# Refining a minibinder against a bacterial DUF4928 family protein

The target, a DUF4928 family protein: MQKGVFSRAEQEAIASLGGFDAVSARADRILCAHGFLRGFFTRRERRLILQQRRGPMRAIEISFSPSKSVRAHIEDLLKQAKELQAEAGGTAYVGAMLQHLVGAKLDIVLGPGKVQHRGFSVADHPTARNADYEVGGVAIHVTTNPTEALVRKCASNLKAGLRPVIVTLGDSVPGAVCLLKRAKLEDRVDVLDAGQFLTANIYERSRFEAADCKGSLGSLLDRYNDIVKKVETDPGLHIRVGQ

The starting binder, a 72-residue minibinder: MTFKEVIREGMQRFLNFVRGIEDKEEKIFEIREAMIFLLWLIQFKARTESQRELASRLFERFRRELEEVKRQ

Modelled complex:
Amino acid sequence: MQKGVFSRAEQEAIASLGGFDAVSARADRILCAHGFLRGFFTRRERRLILQQRRGPMRAIEISFSPSKSVRAHIEDLLKQAKELQAEAGGTAYVGAMLQHLVGAKLDIVLGPGKVQHRGFSVADHPTARNADYEVGGVAIHVTTNPTEALVRKCASNLKAGLRPVIVTLGDSVPGAVCLLKRAKLEDRVDVLDAGQFLTANIYERSRFEAADCKGSLGSLLDRYNDIVKKVETDPGLHIRVGQ
Amino acid sequence: MTFKEVIREGMQRFLNFVRGIEDKEEKIFEIREAMIFLLWLIQFKARTESQRELASRLFERFRRELEEVKRQ
């Protein structure tokens, strides 16, 4: 039936309600339609409950392996984030990790305090901001799923005299390019594979010295963890770095 | 304020509310809503074993309350 997380009495209650799918559907109604939380929890308390992720205490972690490429280390982190995302209802671990890895890279390149970091949002929508990061006339959009709304935002960036750049997952690059071609923007907007983007930065910072790549990756992850600690509430986004 | 503190205090407020309900059917309904919420916490929100154990203890408290009400 279910994992061994439920006691016998809890399992019996789940069965009497018609199984865990019925429990889950009923809980959504309680949270959305009737103010069970509203009536007995303050607004701040409700926010804490809703933002709390469920899950095993598995951390996202990495130990540098000289037998693995730099790219492979980055992909392993994204894979772990994807696994946590599948386990947790409603938390966008992959998107949040991707955004903050890019933010960490920008901090390293530009120096601290030059880039503003904000908590991750899953929605692409019109805002006063031009992009996730705006640096030196470049509007950097970080997403796991490029959309037509993002392409319209890139068109708006161009009209404002900014150079739009999309950073996305390698598997999503062809889709982003396709959307840009349909809008006749394929020659005006760069689409970057995030894994390759981060990898190239690590090699260049290491001056292509293989022995220095561990330190360069470590510095990236330390900055990532500092950003996440400041702007995110979910400790599951933290990356545990081994020796 | 921690997740456990929030849940403990909120569910205690709810338990006090339920014990003040006079209508038997309404009381049973509310207790069952609390039990469903606690099962949801265990499945989707309890991050640590300690958090899960708290939610399970509260579930058992409401389950026993439900049994008491049904015997009346």

The binder has three helices. Helix 1 lies against a largely hydrophobic patch that includes target F36, F40, F41 and I49. Helix 2 crosses target R26, I30, V23 and F6, ending beside the backbone of target Q52 and R54. Helix 3 reaches target E10 and A13.

Every structure and outcome here is computed rather than measured. Mutations are always in the binder, and each mutant is compared with the baseline, the best design up to that point.

## 1. R13W + L41V

This mutant is expected to be a weaker binder and is set aside. Binder R13, on helix 1, forms a salt bridge with target E45 and hydrogen-bonds to the backbone of target F40, while binder L41 only grazes target I49. Tryptophan cannot supply arginine's charge, a plausible cost, although the mutant cannot be placed reliably enough to check.

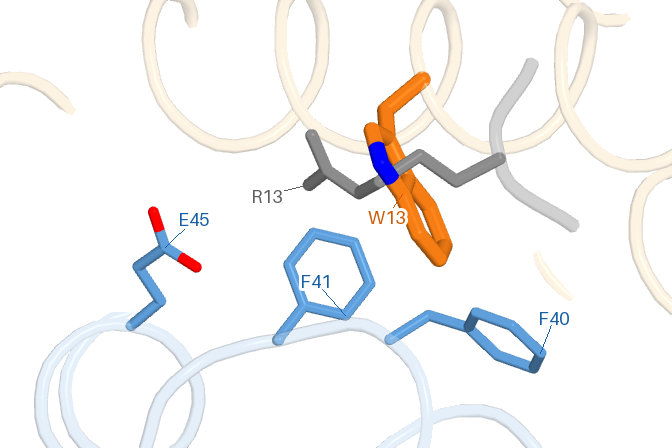
R13W is shown with the old side chain in gray, the new one in orange, and target F40, F41 and E45 in blue. The close-ups each come from a single predicted structure, whose polar contacts are dashed; the text counts only contacts that most of the models share.

## 2. F3L + F37Q

The predicted effect of this pair is strongly negative. Binder F37, on helix 2, nestles among target F36, L37 and F41, and binder F3 rests against target L48 and Q52. No trustworthy complex emerges for the mutant. A polar glutamine probably suits that oily cluster poorly, and the smaller leucine may add to the loss.

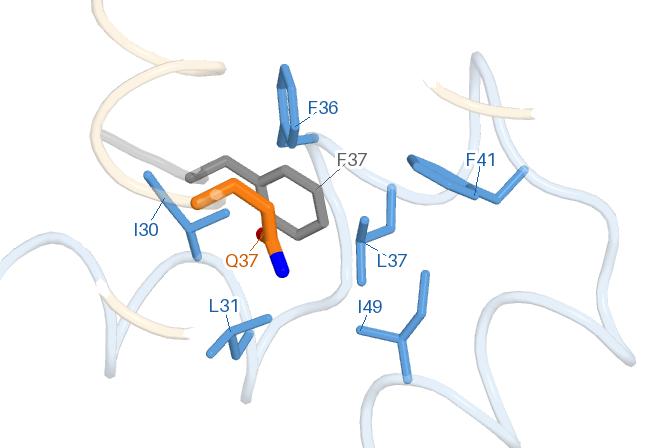
F37Q is shown among target I30, L31, F36, L37, F41 and I49.

## 3. E33H + S56M

These mutations are predicted to be tolerated, with no real change, so the baseline stays. Binder H33 keeps glutamate's contact with target I30 but loses its salt bridge to target R26. On helix 3, binder M56 trades serine's hydrogen bond to target E10 for packing against target A9 and E10. The new packing may offset the lost polar interactions.

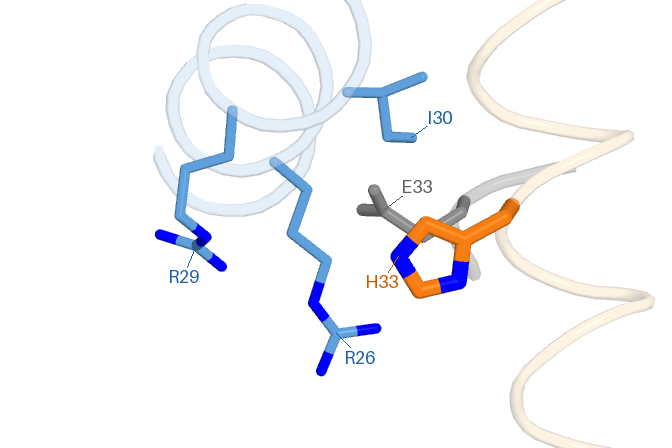
E33H is shown beside target R26, R29 and I30.

## 4. F14Y + L39R

By the model, this mutant is less likely to bind. Binder L39 sits against target F6, E10, I14 and V23, and binder F14 meets the rings of target F36 and F40. The mutant's placement is uncertain. Arginine may be hard to bury in such mostly nonpolar surroundings, even near target E10, and tyrosine's hydroxyl could also be unwelcome.

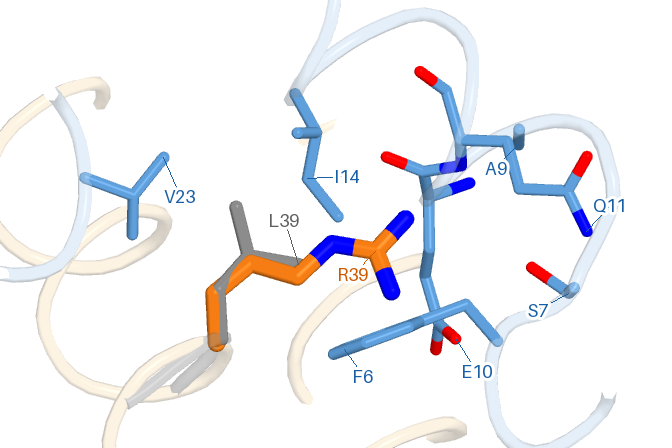
L39R is laid onto the baseline's pose, near target F6, E10, I14 and V23.

## 5. F3Y + K45E

This combination is expected to hurt, and it yields no dependable binding arrangement. Binder K45, at the end of helix 2, hydrogen-bonds to the backbone of target L50 and Q52. A charged glutamate cannot donate such bonds to carbonyl oxygens, which may explain the result. The hydroxyl added to binder F3, beside target L48, is another candidate.

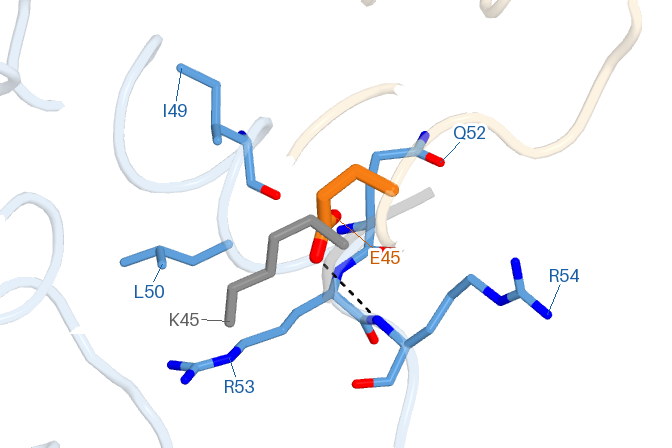
K45E is shown with target I49, L50, Q52, R53 and R54.

## 6. M11F + F17W

The predicted effect is about neutral, and the mutations are not kept. Binder position 11 switches its contact from target F36 to F41, while binder W17 leans on target F40 as the phenylalanine did. Elsewhere, binder F37 loses target F41 and binder W40 loses target I49. The larger side chains on helix 1 seem to redistribute packing without improving it.

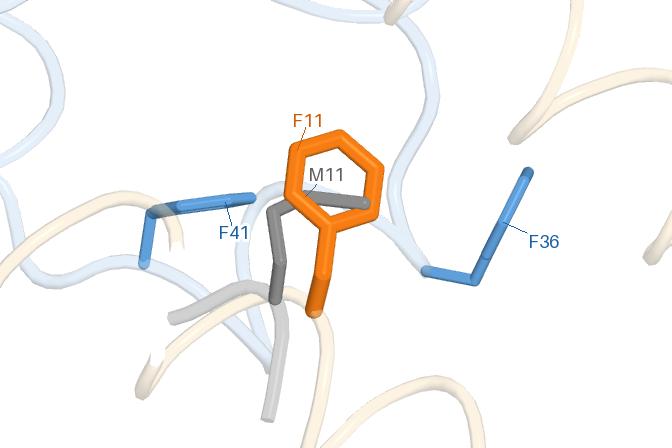
M11F is shown next to target F36 and F41.

## 7. V6E + Q51K

These changes are predicted to be very damaging. Binder V6 is tucked among target F41, E45, L48 and I49, and binder Q51 hydrogen-bonds to target Q52. The mutant has no reliable placement, but glutamate at position 6 would presumably bury a negative charge beside another on target E45. Lysine may also disturb the hydrogen bond.

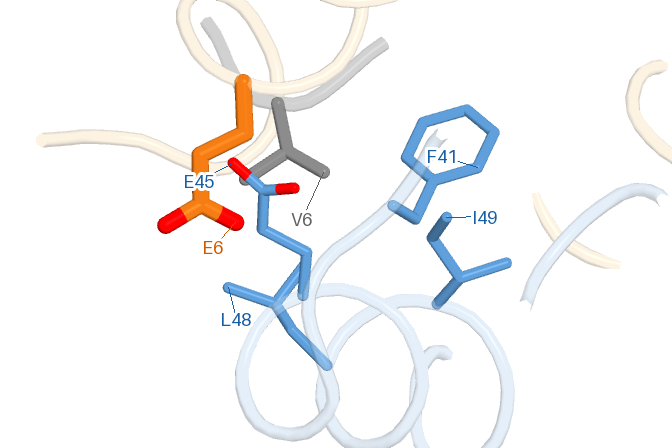
V6E is laid onto the baseline's pose, among target F41, E45, L48 and I49.

## 8. E33D + Q43K

This mutant is expected to be a stronger binder and becomes the baseline. Both helix 2 positions keep their partners: binder D33 pairs with target R26 and touches I30, while binder K43 lies against target F6 and F20 and retains its backbone hydrogen bond to target R54.

The gains come elsewhere, as binder F17, F29 and F37 reach target F36, R26 and I30, respectively, although binder F59 loses target A9. The shorter aspartate may let the helix settle closer, but neither mutation can be credited alone.

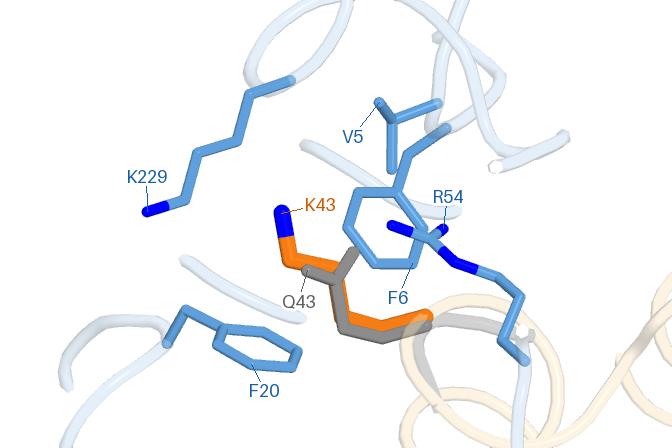
Q43K is shown near target V5, F6, F20 and R54, with the old binder laid onto the new pose.

## 9. I36M + F59L

The predicted effect here is negative. Binder I36 spans target L17, V23, R26, A27 and I30, whereas methionine retains only L17 and R26. Binder L59 still meets target E10 and A13. A flexible, unbranched chain may fill the surface under position 36 less well, though the loss of the ring at 59 could also matter.

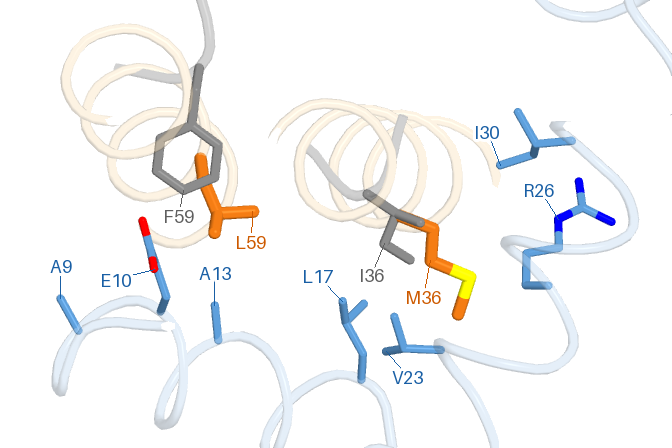
I36M + F59L is shown with target E10, A13, L17, V23, R26 and I30.

## 10. F3H + F14N

This mutant is far less likely to bind, by the model, and cannot be positioned with confidence. In the baseline, binder F14 lies against the target loop residues F36, L37 and F40, and binder F3 covers target L48 and Q52. Making both polar probably strips helix 1 of much of its hydrophobic grip.

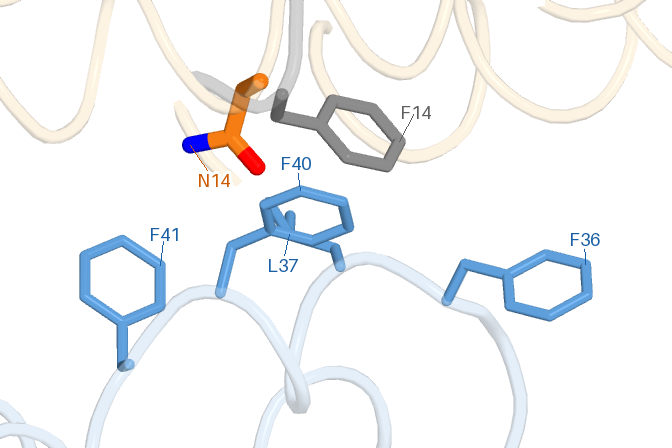
F14N is laid onto the baseline's pose, beside target F36, L37, F40 and F41.

## 11. L39H + R63K

Together these mutations are expected to hurt. The binder shifts on the target, and its H39 holds no consistent contact where leucine met target F6, E10, I14 and V23. Binder R63 only brushes target A9, and lysine finds no lasting partner. The polar ring at position 39 is therefore the likelier cause.

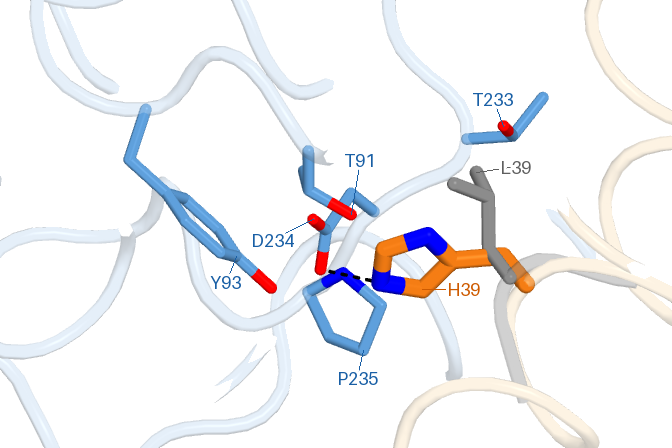
L39H is shown with target T91, Y93, T233, D234 and P235, with the old binder laid onto the new pose.

## 12. W40Y + E49R

A weaker binder is expected from this pair. Binder W40, on helix 2, spans target A27 and I49; tyrosine keeps A27 but exchanges I49 for L31. Binder F37 also loses target I30 and I49. Since binder position 49 has no persistent contact before or after, the smaller ring probably loosens the central packing, though an indirect charge effect remains possible.

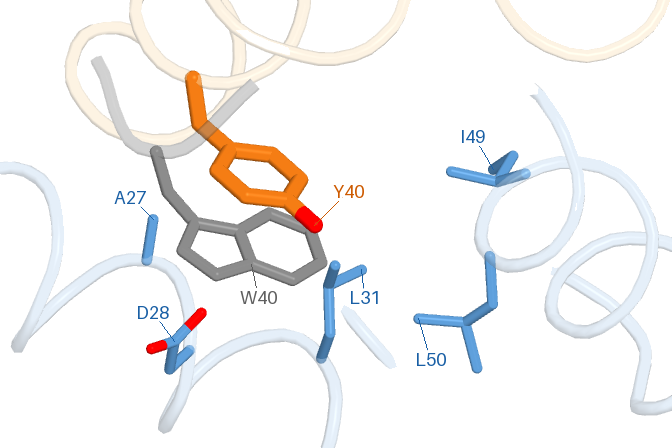
W40Y is shown among target A27, D28, L31, I49 and L50.

## 13. R32Y + L39M

These substitutions are predicted to be damaging. Binder Y32 settles against target L17, which arginine scarcely reaches. Binder M39 keeps target F6, I14 and V23 but drops E10, and binder F37 loses target I30. These modest changes do not clearly explain the result, although every L39 replacement so far hints that leucine's shape matters.

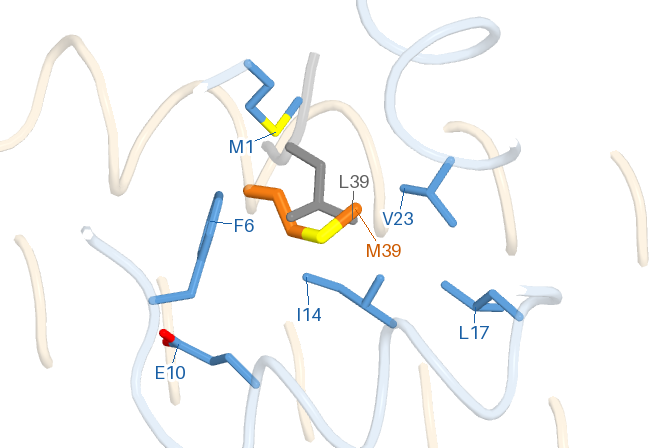
L39M is shown with target F6, E10, I14, L17 and V23.

## 14. R13W + F29Y

This mutant is expected to be a much weaker binder, and its position on the target is unresolved. Binder R13 hydrogen-bonds to the backbone of target F40, and binder F29 rests on target R26. Another setback involving R13W suggests that a rigid indole cannot stand in for arginine's long polar reach, though tyrosine may contribute.

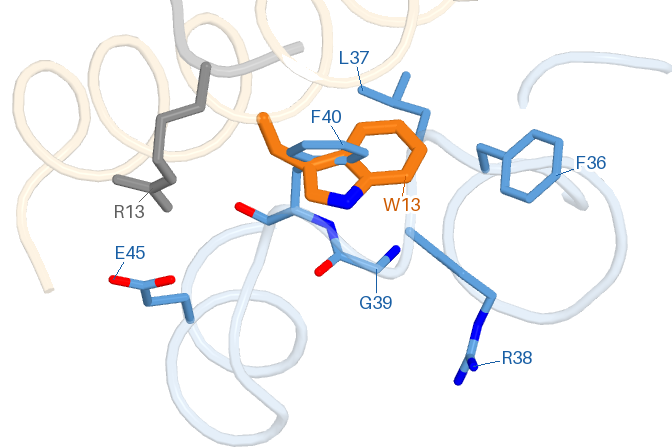
R13W is laid onto the baseline's pose, near target F36, R38, F40 and E45.

## 15. K45V + Q51E

This pair is predicted to be advantageous and is carried into the baseline. Binder V45 gives up lysine's hydrogen bonds to the target backbone, but keeps its own backbone bond to target Q52 and fits against target Q52 and R53. Binder E51 preserves the hydrogen bond to target Q52, and the backbone of binder A46 gains one to target R54.

Removing lysine's charge from beside target R53 may relieve repulsion. The earlier mutant with K45E also lacks that charge yet fares worse, so either a nonpolar residue suits this spot better or the accompanying mutations make the difference.

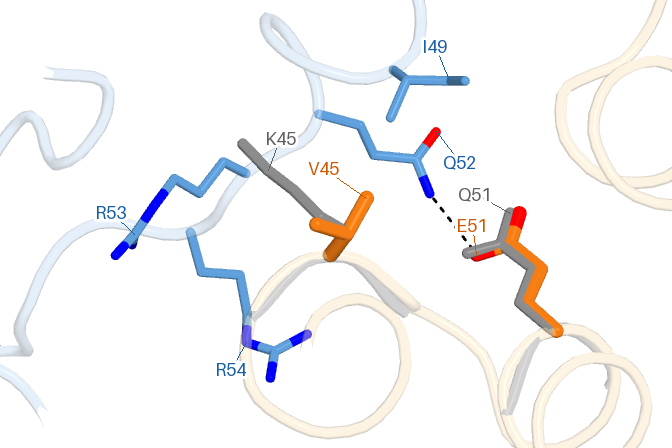
K45V + Q51E is shown beside target I49, Q52, R53 and R54, with the old binder laid onto the new pose.

## 16. R32E + I36V

The predicted effect is strongly positive, making this mutant the baseline. Binder R32 only skims target S16 and L17, whereas glutamate lies against target L17 and forms a salt bridge with target R26. Binder V36 lets go of target L17 but keeps V23, R26, A27 and I30. On helix 1, binder R13 regains its salt bridge to target E45, and binder F14 and F17 move from target F36 to R38.

Better charge matching around target R26 is a plausible reason. Valine may also help by keeping the branched shape that methionine lacks, with less bulk than isoleucine.

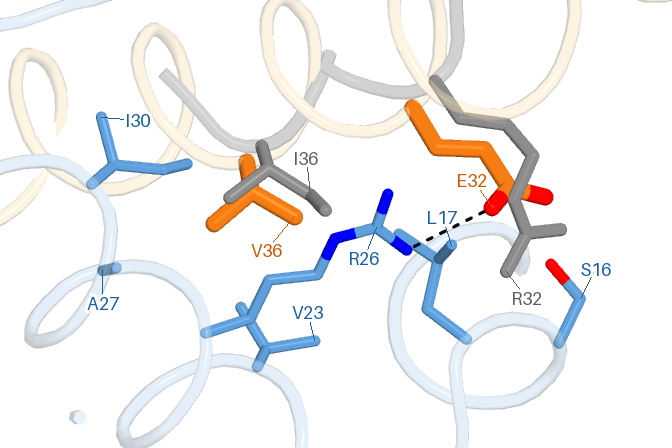
R32E + I36V is shown with target S16, L17, V23, R26, A27 and I30.

## 17. F44H + S56M

These mutations are expected to hurt greatly and are dropped. Binder H44 keeps the backbone-to-backbone hydrogen bond with target R54 and touches target M1. Binder M56 meets target A9 but loses the hydrogen bond to target E10, and binder L39 slips off target F6 and E10. Because S56M appears in an earlier neutral mutant, suspicion falls on F44H, though the baseline and partner mutation differ.

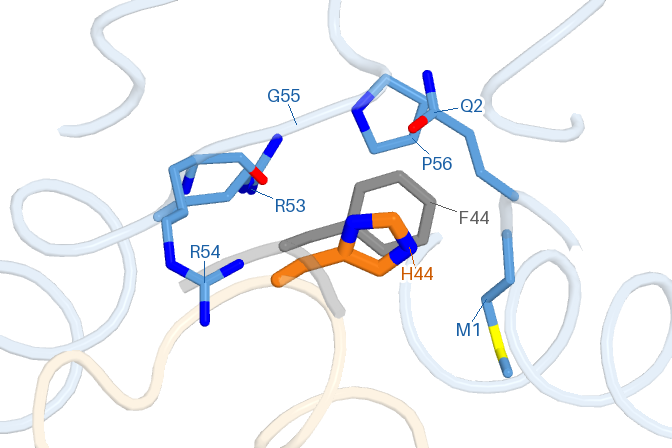
F44H is shown near target M1, Q2, R53 and R54.

## The best design

The best design comes from mutant 16 and carries R32E + E33D + I36V + Q43K + K45V + Q51E. It is expected to be a much stronger binder than the start, and its interface is predicted with confidence.

Its sequence: MTFKEVIREGMQRFLNFVRGIEDKEEKIFEIEDAMVFLLWLIKFVARTESERELASRLFERFRRELEEVKRQ

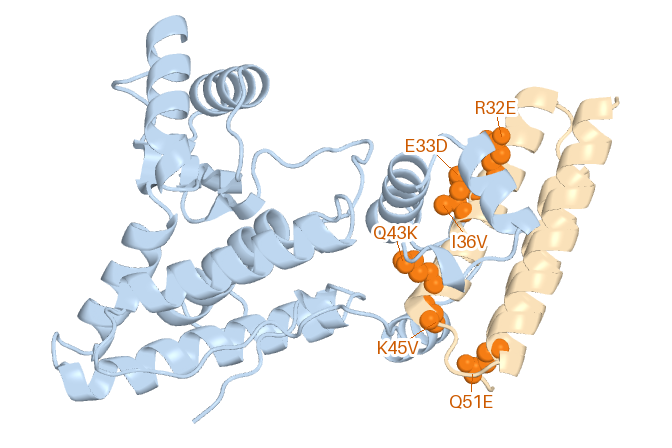
The whole final complex shows the target in pale blue and the binder in pale orange, with side chains that differ from the start as orange spheres.

## What this target wants from a binder

The predictions favor a hydrophobic center with matched charges at its edge. Because the mutations come in pairs, preferences at single positions remain inferences.

On binder helix 1, they favor phenylalanines at 3 and 14, an aromatic ring at 17, and nonpolar residues at 6 and 11, covering the target patch from L37 to I49. Binder R13 adds bonds to target E45 and the F40 backbone.

On binder helix 2, they favor a small branched residue at 36, leucine at 39, and the large rings of F37 and W40, facing target F6, I14, V23, I30 and L31. Acidic residues at binder 32 and 33 complement target R26 and R29. Near the helix end, backbone hydrogen bonds hold target Q52 and R54, with lysine, phenylalanine and valine preferred at binder 43, 44 and 45. On helix 3, binder E51 and S56 hydrogen-bond to target Q52 and E10, and binder F59 covers target A13.

The predictions disfavor polar or charged replacements at binder 3, 6, 14, 37 and 39, methionine at 36 or 39, tryptophan at 13, and a smaller ring at 40. They also lean against positive charge close to target R26 or R53.